# Side-chain replacements in a nanobody against a dioxygenase subunit

The target was the small subunit of anthranilate 1,2-dioxygenase from Vibrio.

Target sequence: MSVESIRQFLYKKSLLCDQKKWDEYIELFDENSEFHIPQWESELVHTTDPKAQMSLLYYSDRSGLEDRVFRIRTDKSAACKPLPRTMHEITNVIAEQDEHGNYKVTNNWVTHYHRFEVSDYFYGRSEYTLKPVDDDWKILRKFSVLLNDKVNHVLDFYHV

Starting nanobody, numbered sequentially along the chain: QVQLQESGGGLVQAGGSLRLSCAASGNTSSIKNLGWYRQAPGKEREFVAAIFKSGSTRYADSVKGRFTISRDNAKNTVYLQMNSLKPEDTAVYYCASVRQKYWGQGTQVTVSS

All structures and changes in binding described here were computed, not measured.

## Arg99Ser

Under Arg99Ser, in CDR3, the predicted affinity of the nanobody fell steeply. Arg99 had formed salt bridges with the target's Asp23 and Glu27, hydrogen-bonded to the Asp23 backbone, and lain against Ile26, Glu27 and Glu66. The mutant could not be placed reliably on the target, so its contacts were unknown. Serine was probably too short to cover this helical surface.

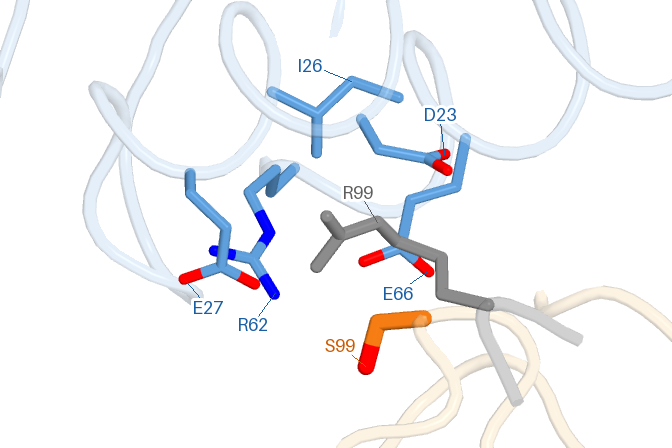
Arg99Ser, with the old side chain in gray, the new one in orange, and target residues Asp23, Ile26, Glu27, Arg62 and Glu66 in blue. Only one of the repeated predictions is pictured each time, with dashes for its possible hydrogen bonds; only those that persist from model to model count as bonds in the text.

## Phe52Tyr

The Phe52Tyr mutant, altered in CDR2, was predicted to bind far more weakly than the starting design. Phe52 had rested against Asp67 and Phe70 on a target helix, and no dependable arrangement emerged with tyrosine. Since the replacement added only a hydroxyl, the site may have lacked room or a hydrogen-bonding partner at the tip of the ring.

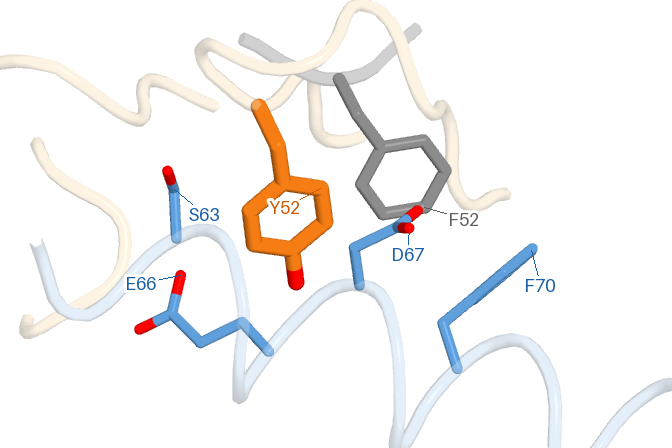
Phe52Tyr beside target residues Ser63, Glu66, Asp67 and Phe70.

## Ser30Gly and Lys32Arg

The CDR1 pair Ser30Gly and Lys32Arg was classed as affinity-enhancing in the prediction. Arg32 kept the contacts of the lysine: a salt bridge with the target's Asp61, packing against Asp61 and Ser63, and hydrogen bonds to Asn32 and the Glu31 backbone. Position 30 only grazed Glu31 before and after, but the binder's Ser29 gained a hydrogen bond to that glutamate.

Glycine may have let the loop settle differently, or arginine's broad guanidinium group may have suited these polar partners better. Neither replacement was tested alone, and both were carried forward in the best design so far.

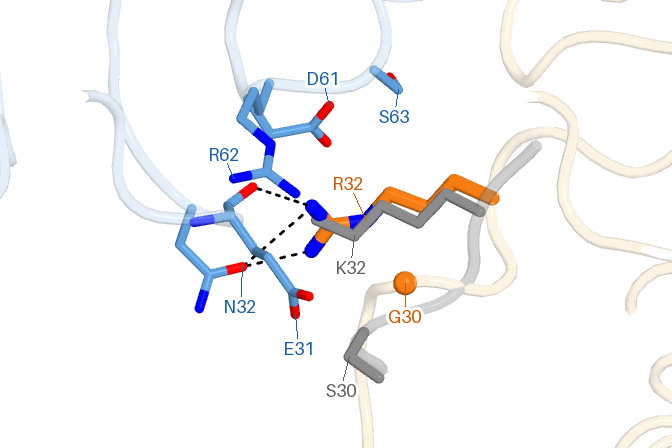
Ser30Gly and Lys32Arg with target residues Glu31, Asn32, Asp61, Arg62 and Ser63.

## Asn33Gln

With Asn33Gln, in CDR1, computed affinity dropped sharply. Asn33 had sat against the target's Ser63 and hydrogen-bonded both to its backbone and to Glu66. Glutamine offered the same amide one methylene farther out, yet gave no trustworthy model of the complex, suggesting that these bonds depended on exact reach.

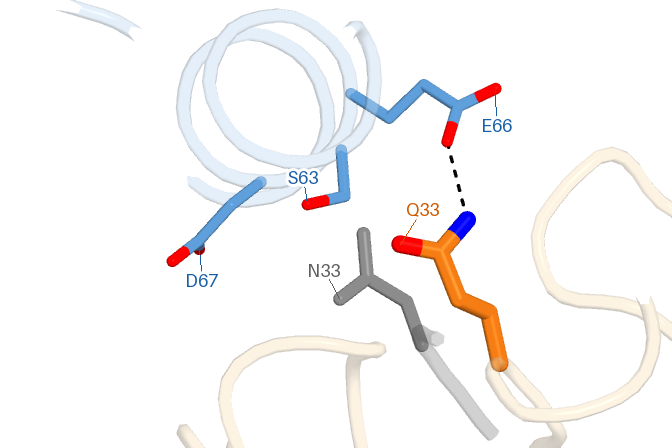
Asn33Gln near target residues Ser63, Glu66 and Asp67.

## Ser54Tyr

For the Ser54Tyr mutant, modelled binding was much weaker than that of the best design so far. Ser54, in CDR2, had only brushed the target's Asp67, so there was little direct contact to lose. The mutant's placement was uncertain, but a bulky ring could plausibly have crowded the target or distorted the loop.

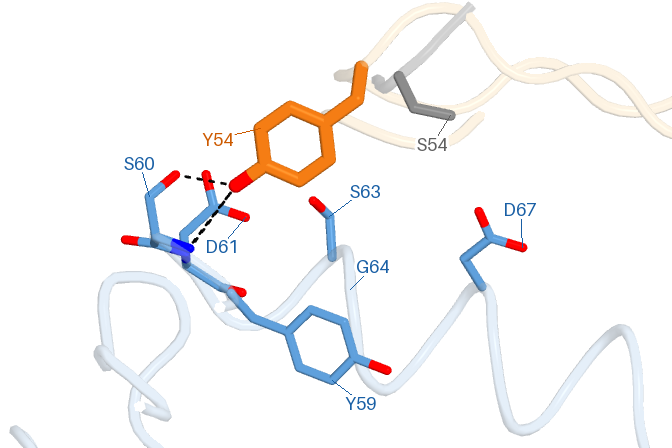
Ser54Tyr with target residues including Tyr59, Asp61, Ser63 and Asp67.

## Phe52Trp

The prediction classed Phe52Trp as strongly affinity-reducing. Where phenylalanine had fitted against the target's Asp67 and Phe70, tryptophan yielded no well-defined complex. Together with the tyrosine result, this suggested that aromatic character was insufficient and that larger rings fitted poorly.

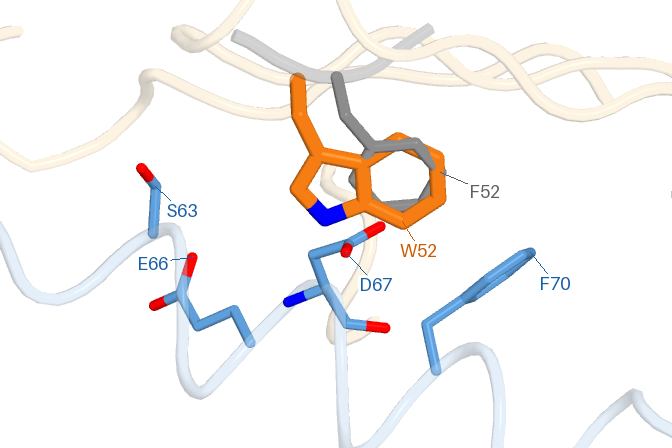
Phe52Trp beside target residues Ser63, Glu66, Asp67 and Phe70.

## Ser29Asn and Arg32Tyr

Under Ser29Asn and Arg32Tyr together, predicted affinity moved downward. Tyr32 still hydrogen-bonded to the target's Asn32 and lay against Asp61 and Ser63, but the salt bridge with Asp61 and the bond to the Glu31 backbone were gone. Asn29 merely skimmed Glu31 and Asn32, losing serine's hydrogen bond to Glu31. Poorer pairing of CDR1 with these acidic residues was a likely cause, although the cost could not be divided between the replacements.

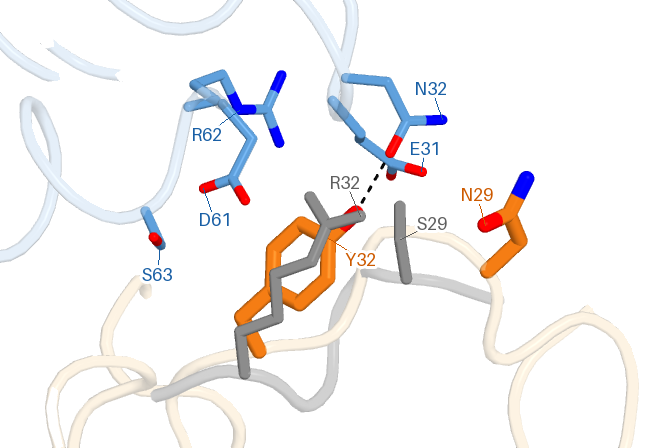
Ser29Asn and Arg32Tyr with target residues Glu31, Asn32, Asp61, Arg62 and Ser63.

## Asn33Tyr

The Asn33Tyr mutant was expected to bind far more weakly than the best design so far. No reliable binding geometry was found for it. A large ring was unlikely to reproduce asparagine's hydrogen bonds to the target's Ser63 backbone and Glu66, and, as with glutamine, the site appeared to need a compact polar group.

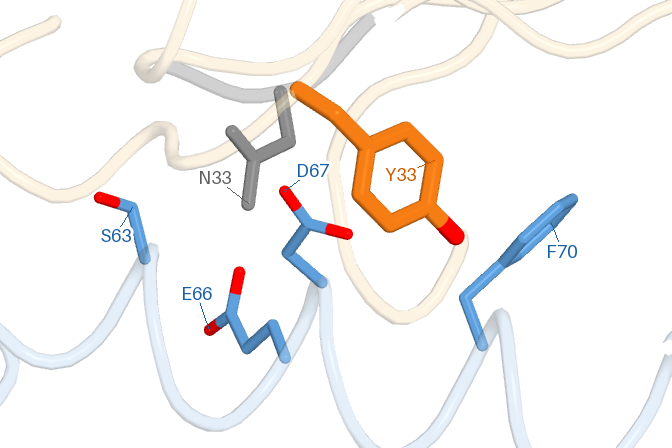
Asn33Tyr laid onto the earlier design's pose, with target residues Ser63, Glu66, Asp67 and Phe70.

## Phe52Asn

Phe52Asn fell into the strongly affinity-reducing class in the calculation, and its position on the target was unresolved. A small polar amide presumably could not replace the broad nonpolar face that phenylalanine had presented to the target's Phe70 and Asp67. Shrinking this side chain thus served no better than enlarging it.

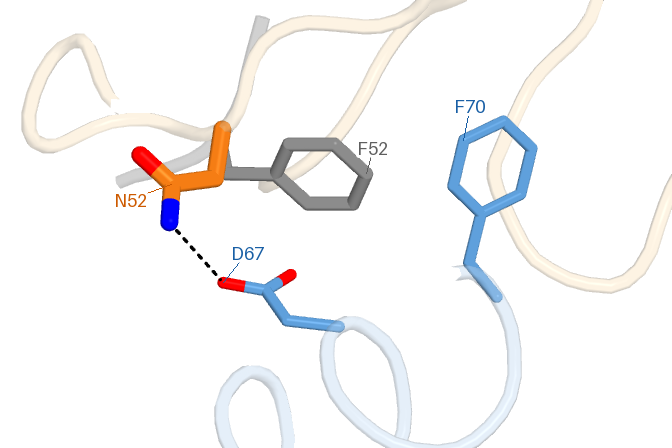
Phe52Asn beside target residues Asp67 and Phe70.

## Arg99Met

Under Arg99Met, predicted affinity rose. Methionine gave up the salt bridges with the target's Asp23 and Glu27 and nestled against Asp23, Ile26 and Glu66. It also removed a positive charge that had stood close to the target's Arg62. Elsewhere, the binder's Ser56 lost its hydrogen bond to the target's Asp67.

Serine had removed the same charge and fared badly, so relief of repulsion could not be the whole explanation. More likely, the site rewarded a long side chain that packed well, and methionine supplied one without the charge. Met99 joined the best design so far.

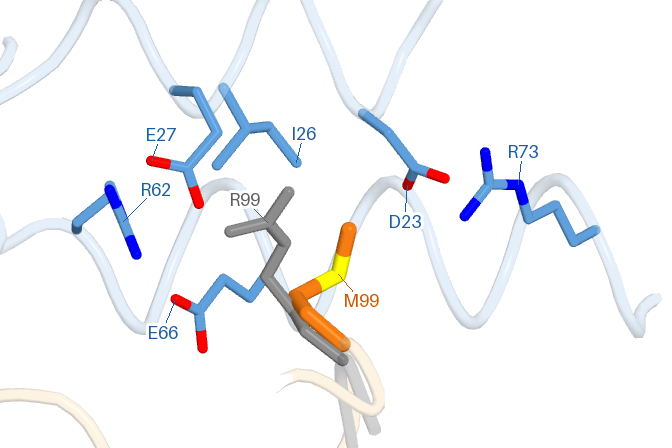
Arg99Met among target residues Asp23, Ile26, Glu27, Arg62, Glu66 and Arg73.

## Phe52Pro

Computed binding of the Phe52Pro mutant was far weaker than that of the best design so far, and no credible docked structure emerged. Proline removed the aromatic ring that had met the target's Asp67 and Phe70, and its constrained backbone may also have reshaped CDR2.

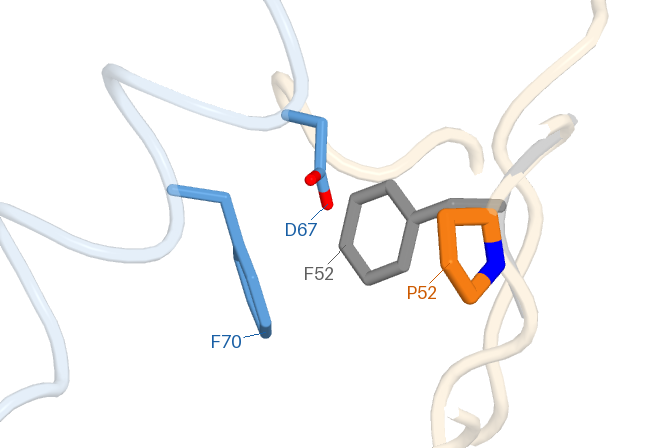
Phe52Pro beside target residues Asp67 and Phe70.

## Leu34Met

Leu34Met, in CDR1, was predicted to be affinity-enhancing. Neither leucine nor methionine made a persistent contact with the target, so direct contacts did not explain the gain. The binder's Tyr102, in CDR3, did acquire a hydrogen bond to the target's Glu31, perhaps because altered packing within the nanobody shifted its loops. Met34 was carried forward.

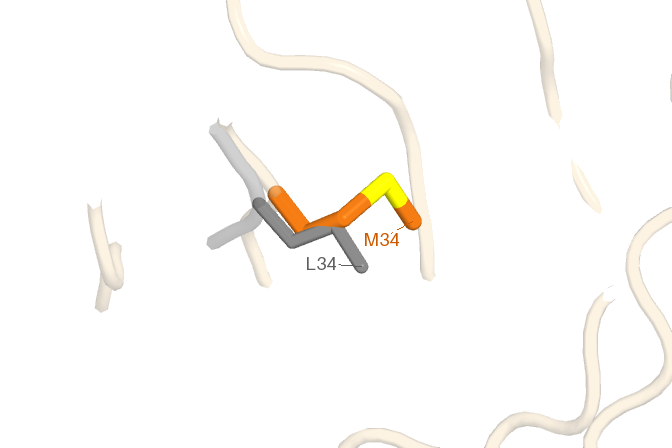
Leu34Met, with no target residue near enough to be drawn.

## Ala50Val

With Ala50Val, in CDR2, modelled affinity fell a long way. Alanine had scarcely reached the target's Phe70, whereas valine packed against it, and the hydrogen bond from the binder's Tyr102 to the target's Glu31 disappeared. The branched side chain may have gained its local contact by nudging the rest of the interface out of register.

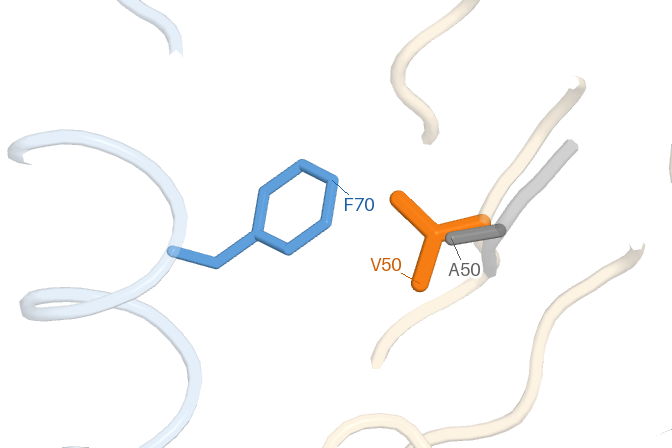
Ala50Val beside target residue Phe70.

## Ala50Val and Arg58Tyr

The mutant combining Ala50Val and Arg58Tyr was predicted to bind more weakly than the best design so far. Val50 again pressed on the target's Phe70. Arg58, also in CDR2, had lain against the target's Phe70 and like-charged Arg71, while Tyr58 met Phe70 and Thr74. The loss was smaller than with Ala50Val alone, suggesting that tyrosine partly accommodated the valine.

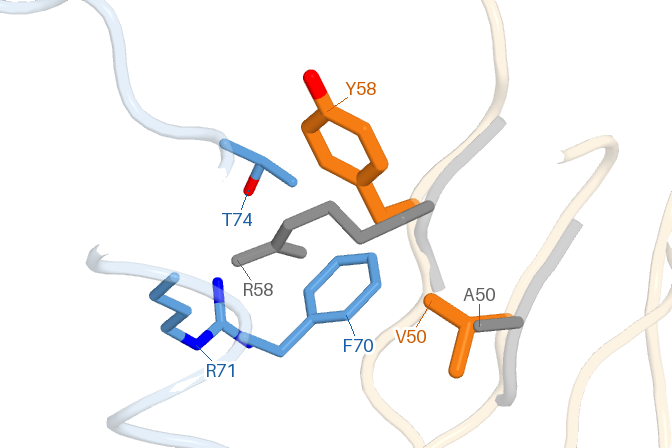
Ala50Val and Arg58Tyr with target residues Phe70, Arg71 and Thr74.

## Arg58Tyr

Arg58Tyr alone was classed as affinity-neutral in the prediction and was not retained. Tyrosine preserved the packing against the target's Phe70 and Arg71 and removed the positive charge beside Arg71, without evident benefit. That repulsion was perhaps minor, or its relief was offset by another cost. The result also pointed to valine as the liability in the double mutant.

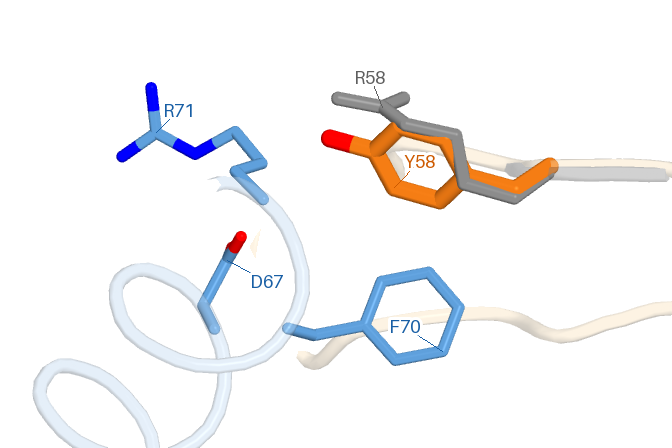
Arg58Tyr with target residues Asp67, Phe70 and Arg71.

## The resulting design

The best design overall carried Ser30Gly, Lys32Arg, Leu34Met and Arg99Met. Its interface was modelled with confidence, and its predicted binding was far better than that of the starting nanobody.

Final sequence: QVQLQESGGGLVQAGGSLRLSCAASGNTSGIRNMGWYRQAPGKEREFVAAIFKSGSTRYADSVKGRFTISRDNAKNTVYLQMNSLKPEDTAVYYCASVMQKYWGQGTQVTVSS

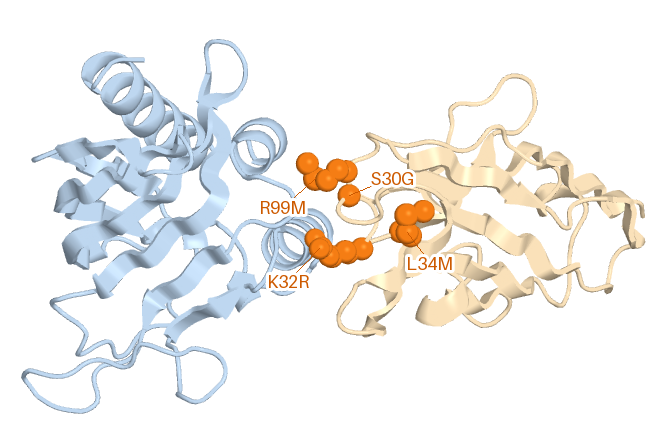
The whole final complex, with the target in pale blue, the binder in pale orange and the side chains that differ from the start as orange spheres.

## What the target favored in a binder

Around the target's Glu31, Asn32, Asp61 and Ser63, the predictions favored polar and positively charged partners. The binder's Arg32 and Lys53 formed salt bridges with Asp61, while its Ser29, Tyr102 and Gly30 backbone hydrogen-bonded to Glu31. Position 33 did best with the short amide of asparagine, which linked the target's Ser63 backbone and Glu66.

Around the target's Phe70, they favored closely fitted packing: phenylalanine at binder position 52, a small alanine at 50, and either arginine or tyrosine at 58. The binder's Phe47 and Val98 completed this cluster, although they, like Lys53, were never varied. At position 99, facing the target's Asp23, Ile26 and Glu66, long and uncharged methionine was preferred despite the acidic surroundings. Methionine at 34 appeared to help indirectly.

The predictions argued against shortening position 99 to serine, adding bulk at 33, 50 or 54, exchanging Phe52 for any of the larger or smaller residues tried, and giving up Ser29 and Arg32 together. Side chains of suitable size and reach were generally favored over those that simply offered more surface.